# Designing a nanobody against a troponin C-like protein

The target is a troponin C-like protein from Apocrita (wasps, bees and ants), possibly just one domain of it. Its site spans helices and loops that mix acidic and hydrophobic side chains.

Target sequence: SGEISFQDFCSLSSRFMEEDTDTEAMQQELREAFRLYDREGNGYITTDVFRDILHELDDALSPEELDMIIDEVDADGSGTVDFEEFMEVMTG

Starting nanobody: QVQLVESGGGLVQAGGSLRLSCAASGRDLRLFQMGWFRQAPGKEREFVAAILLLIGSTYYADSVKGRFTISRDNAKNTVYLQMNSLKPEDTAVYYCAARRGLLFSPSVSRWSYWGQGTQVTVSS

Numbering runs sequentially along each chain, rather than by an antibody scheme. Mutations are always in the binder, and each variant is built on and compared with the best design so far. Every structure and binding outcome here is computed, not measured.

## R100V

R100 in CDR3 forms a salt bridge with target E88 and hydrogen-bonds to its backbone. Does valine here disrupt association?

Prediction: Yes, association is disrupted. The model finds no reliable binding pose. Valine is short and uncharged, so it can probably replace neither bond. The starting design stays.

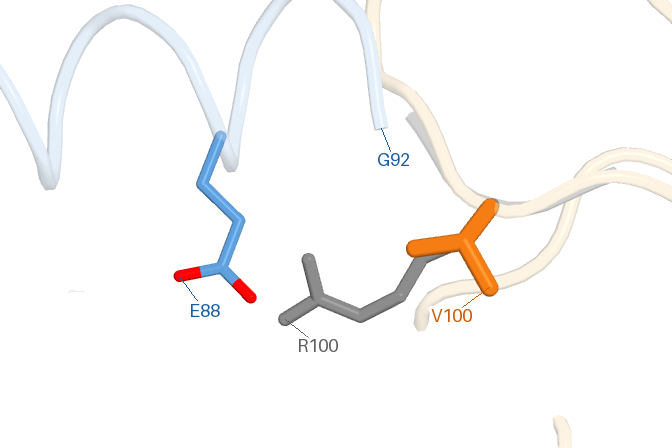
R100V overlaid on the earlier pose near target E88 and G92, with the old side chain gray, the new one orange and target residues blue. Dashes in these pictures mark polar contacts in a single prediction; a bond that most other predictions lack is treated as absent in the text.

## L103A and S107T

In CDR3, L103 rests against target C10, M26 and M90, while S107 makes no lasting contact. Do these mutations loosen the binder's hold?

Prediction: Yes, the hold is reduced, and the pose becomes uncertain. Losing leucine's hydrophobic bulk is a plausible cause, but the two effects cannot be separated. Neither mutation is kept.

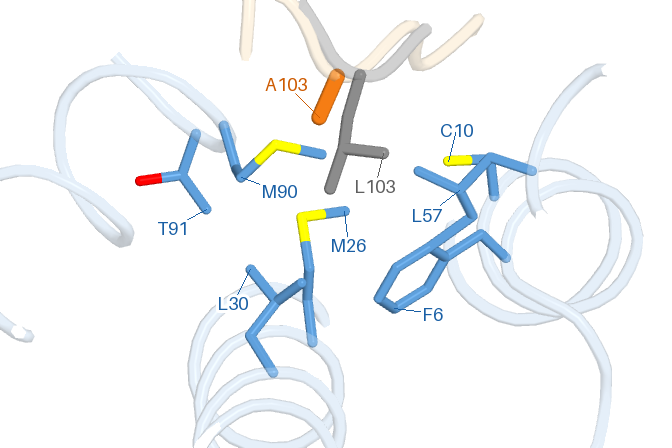
L103A overlaid on the earlier pose near target C10, M26 and M90.

## S57K and Y59V

In CDR2, S57 grazes target L61, and Y59 has no steady partner. Is this variant affinity-enhancing, affinity-reducing or neutral?

Prediction: Strongly affinity-enhancing. K57 lies against target M17 and forms a salt bridge with E65, while V59 brushes M17. The pose shifts, pairing binder R99 with target D22 and bringing binder I55 and L102 against target M68 and F16, respectively. Lysine's hydrocarbon stem and charged tip seem suited to this mixed surface, though the credit belongs to the pair. Both mutations carry forward.

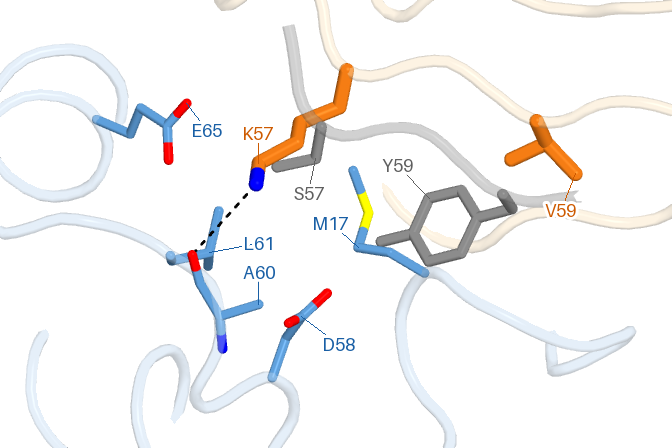
S57K and Y59V near target M17, L61 and E65.

## R30H and P106G

R30 in CDR1 forms a salt bridge with target E72, and P106 in CDR3 touches target D20. Does this variant enhance binding?

Prediction: No, binding is about the same. H30 hydrogen-bonds to E72, and the G106 backbone to D20. Other contacts come and go, so gains may balance losses. Neither mutation is kept.

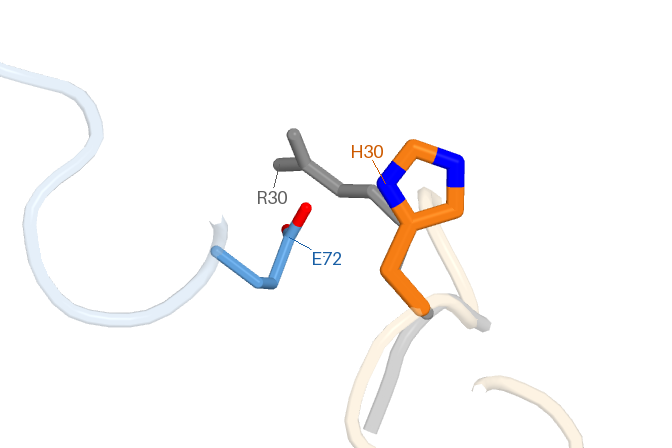
R30H beside target E72.

## L54K

L54 in CDR2 sits against target I69 and E72. Does lysine make a stronger binder or a weaker one?

Prediction: A much weaker one. K54 keeps E72 but loses I69, and the pose shifts, breaking binder R30's salt bridge with E72. Despite the acid nearby, this spot appears to need a hydrophobic side chain. L54 stays.

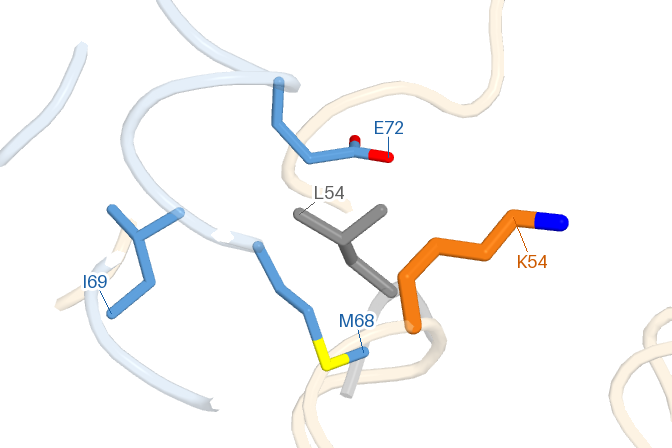
L54K near target M68, I69 and E72.

## K57S

K57 contacts target M17 and pairs with E65. Does restoring serine, with V59 still present, disrupt association?

Prediction: Yes, severely. No dependable pose emerges. This isolates lysine's contribution: V59 does not sustain the earlier gain alone, probably because serine lacks the reach and charge. K57 stays.

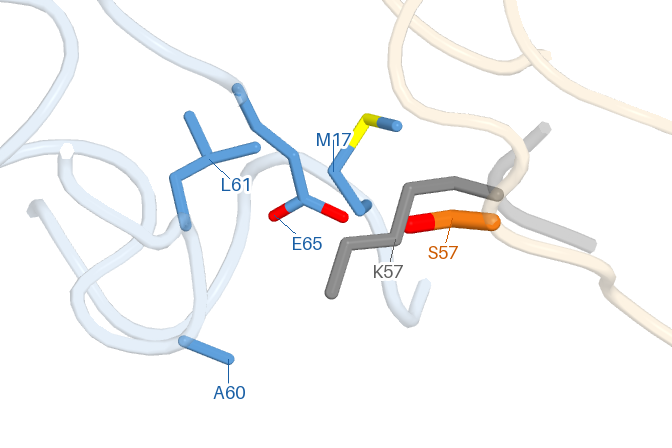
K57S overlaid on the earlier pose near target M17, L61 and E65.

## L54Y

Return to L54, lying against target I69 and E72. Does tyrosine reduce the binder's hold?

Prediction: Yes, the hold is greatly reduced. The model cannot place the binder with confidence. A rigid, polar-tipped ring may fit poorly where leucine nestles against the helix. L54 stays.

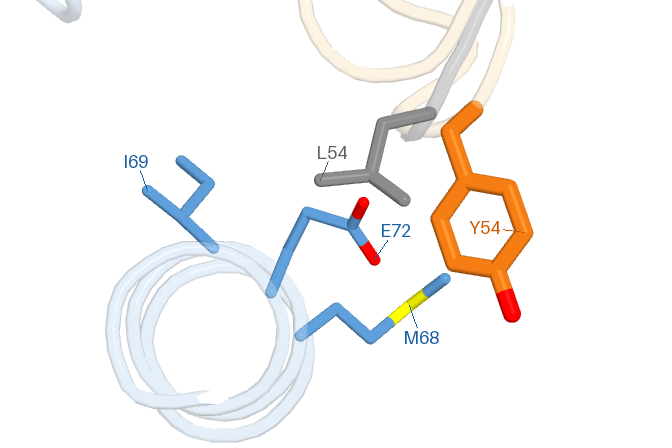
L54Y overlaid on the earlier pose near target M68, I69 and E72.

## L54M

Now methionine takes L54's place against target I69 and E72. How would you classify its effect on affinity?

Prediction: Affinity-reducing. M54 keeps both contacts and adds M68, but binder I55 loses target I69, and K57 loses its salt bridge with E65. Taken with lysine and tyrosine, this suggests that leucine's shape matters as well as its hydrophobicity. L54 stays.

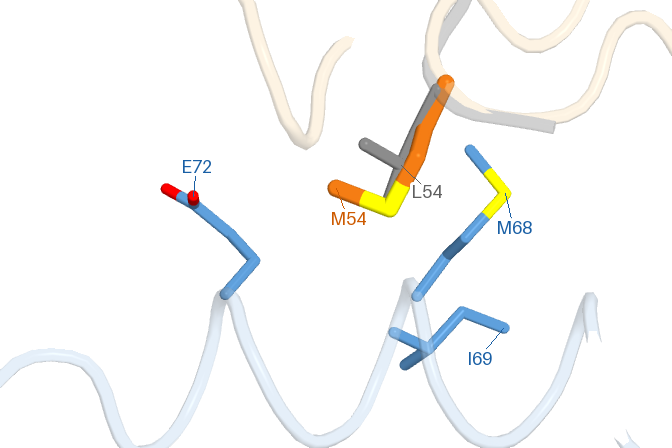
L54M near target M68, I69 and E72.

## L29S

L29 in CDR1 has no regular contact with the target. Does serine here enhance binding?

Prediction: Yes, it enhances binding. S29 only skims target E72, but neighboring R30 leaves E72 for salt bridges with target E85 and E88. Binder D28 also no longer sits near the like-charged E72. The benefit is probably indirect, through a rearranged loop. L29S carries forward.

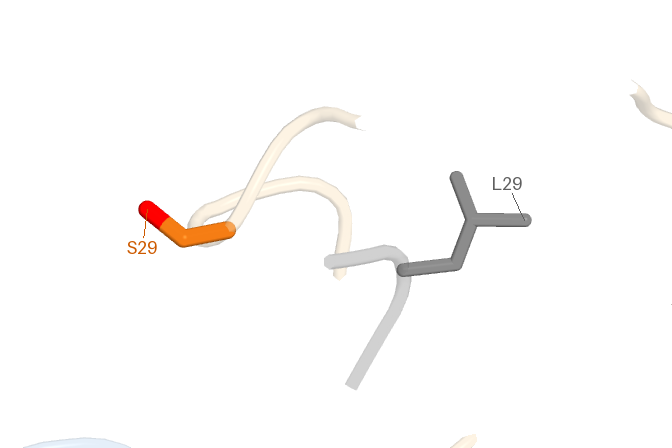
L29S with the old binder overlaid on the new pose, with no target residue close enough to draw.

## R100A

R100 now touches target E88 and G92 and forms a salt bridge with E88. Is the alanine variant stronger or weaker?

Prediction: Weaker. A100 hardly reaches the target, and binder R30 also loses E88 and V89. As with valine, the missing length and charge are the likely cause. R100 stays.

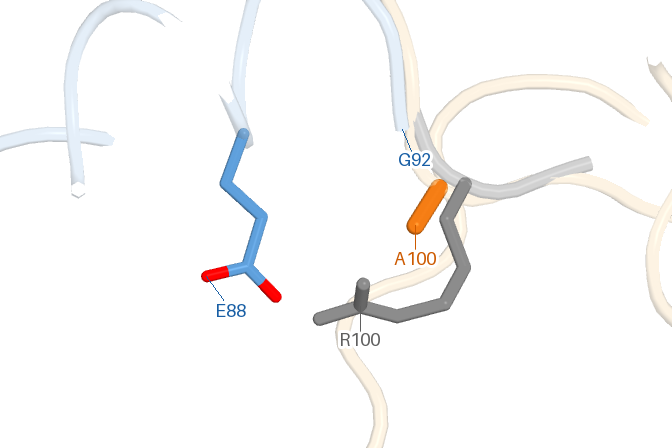
R100A near target E88 and G92.

## G101D

G101 in CDR3 lightly touches the target's C-terminal stretch, E88 through G92. Does aspartate disrupt association?

Prediction: Yes, association is badly disrupted, with no trustworthy pose. There may be little room for a side chain, and a negative charge near E88 could add repulsion. G101 stays.

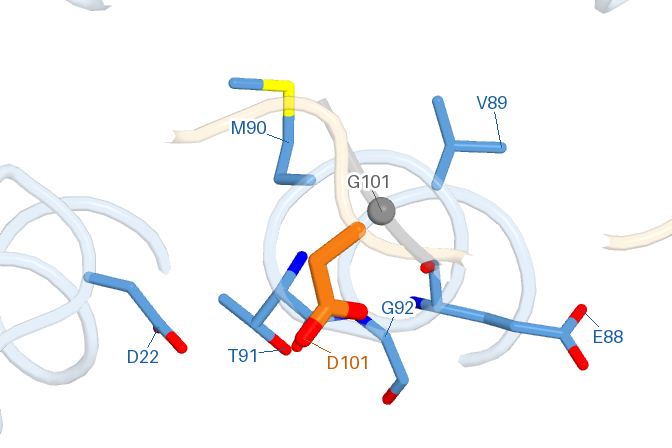
G101D overlaid on the earlier pose near target D22 and E88 through G92.

## I51T

I51 in CDR2 makes only glancing contact with target M17. Does threonine loosen the hold?

Prediction: Yes, the hold is much reduced, and the model settles on no clear pose. So faint a contact does not explain this. Isoleucine may instead support CDR2 from within the nanobody. I51 stays.

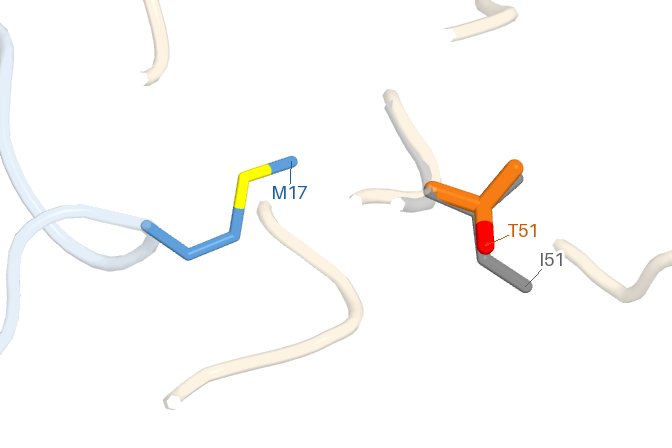
I51T overlaid on the earlier pose near target M17.

## G101W

Tryptophan replaces G101, which skirts target E88 through G92. Does this enhance affinity, reduce it or leave it alone?

Prediction: It sharply reduces affinity, and the binder's placement is unreliable. Since aspartate and tryptophan both fare poorly, the position probably needs glycine's small size or backbone freedom. G101 stays.

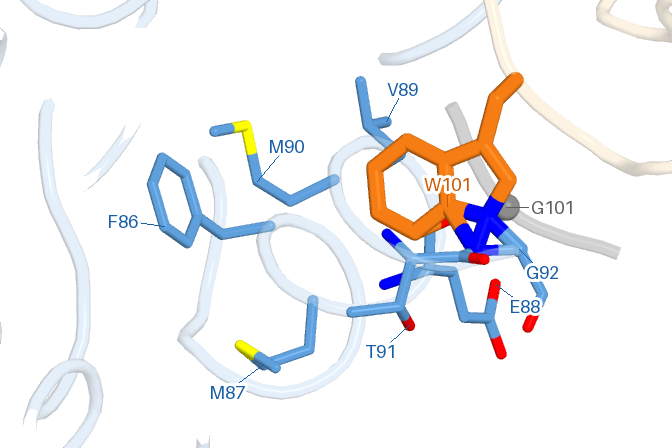
G101W near target F86 through G92.

## F32Y

F32 in CDR1 leans on target V89. Does tyrosine enhance binding?

Prediction: No, binding is essentially unaltered. Y32 keeps the V89 contact, which suggests that the ring does the work and the hydroxyl adds little. F32 stays.

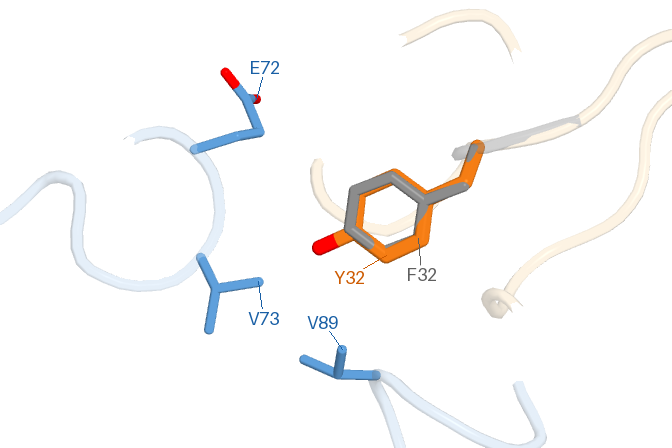
F32Y near target E72, V73 and V89.

## R99K

R99 in CDR3 forms a salt bridge with target D22 and hydrogen-bonds to the backbone of target T91. Does lysine give a stronger binder or a weaker one?

Prediction: A stronger binder. K99 keeps the D22 salt bridge but gives up the T91 bond, and binder R30 loses target E85. The contacts do not explain the gain, though lysine's slimmer tip may fit more easily. R99K carries forward.

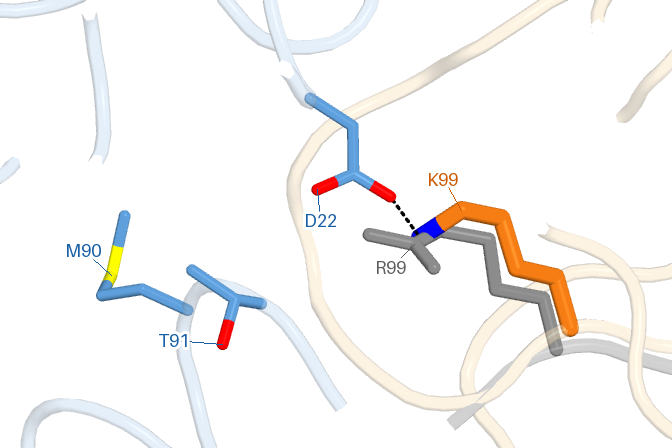
R99K near target D22, M90 and T91.

## R100N

R100 still pairs with target E88 and rests against G92. Does asparagine disrupt association?

Prediction: Yes, association is disrupted. N100 makes only faint contacts, and binder R30 again loses E88 and V89. Polarity alone apparently cannot replace arginine's reach and charge. R100 stays.

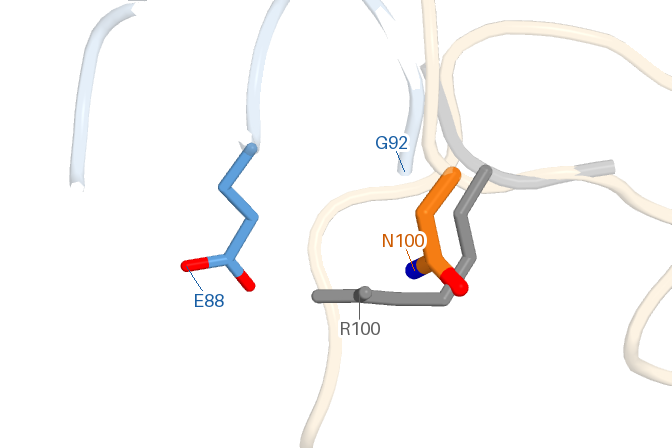
R100N near target E88 and G92.

## P106G

P106 sits against target D20. Does glycine, this time on its own, reduce the hold?

Prediction: No, the hold is about the same. G106 largely lets go of D20, while binder S105 gains a hydrogen bond to it, perhaps compensating. P106 stays.

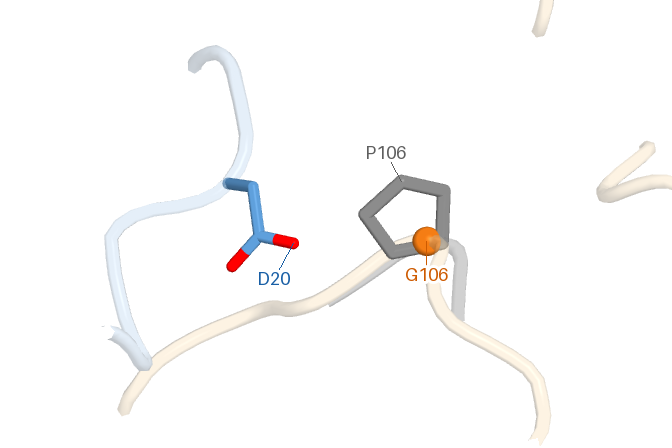
P106G beside target D20.

## The resulting design

The best design overall combines L29S, S57K, Y59V and R99K. It is predicted to bind far better than the starting nanobody, with a confidently modelled interface.

Final sequence: QVQLVESGGGLVQAGGSLRLSCAASGRDSRLFQMGWFRQAPGKEREFVAAILLLIGKTVYADSVKGRFTISRDNAKNTVYLQMNSLKPEDTAVYYCAAKRGLLFSPSVSRWSYWGQGTQVTVSS

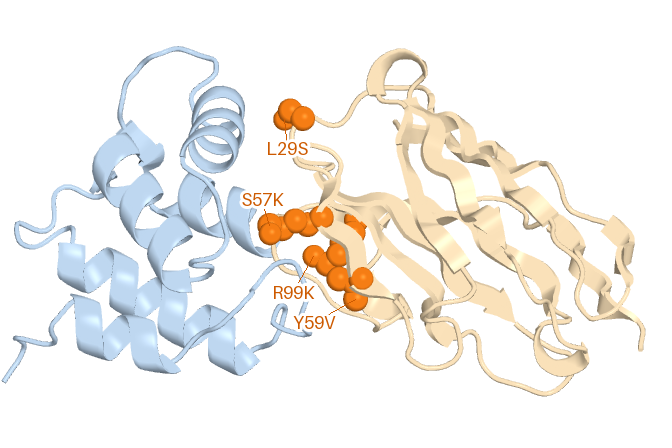
The final complex, with the target pale blue, the binder pale orange and side chains that differ from the start as orange spheres.

## What this target wants from a binder

The predictions favor long, positively charged side chains facing the target's acids. In the final model, binder R30 and R100 pair with target E88, binder K99 and R110 with target D22, and binder K57 with target E18, having earlier paired with E65. Keep lysine at 57 and arginine at 100, where shorter, uncharged replacements lower predicted binding, and prefer lysine to arginine at 99.

Hydrophobic contacts lie between these charges. Binder L54 and I55 cover the target helix around M68 and I69, with leucine favored at 54 over lysine, tyrosine and methionine. Binder L102 and L103 meet target F16, V89 and M90. Together with F104, they also make backbone hydrogen bonds to the target, although none of the three is mutated alone.

Light contact does not mean a position is free to change. The predictions favor keeping G101 and I51, and they prefer serine to leucine at 29. There is more latitude at 32, where phenylalanine and tyrosine fare alike, and at 106, where proline and glycine do. Avoid adding bulk or negative charge at 101, reshaping L54, or removing the charges at 57 and 100.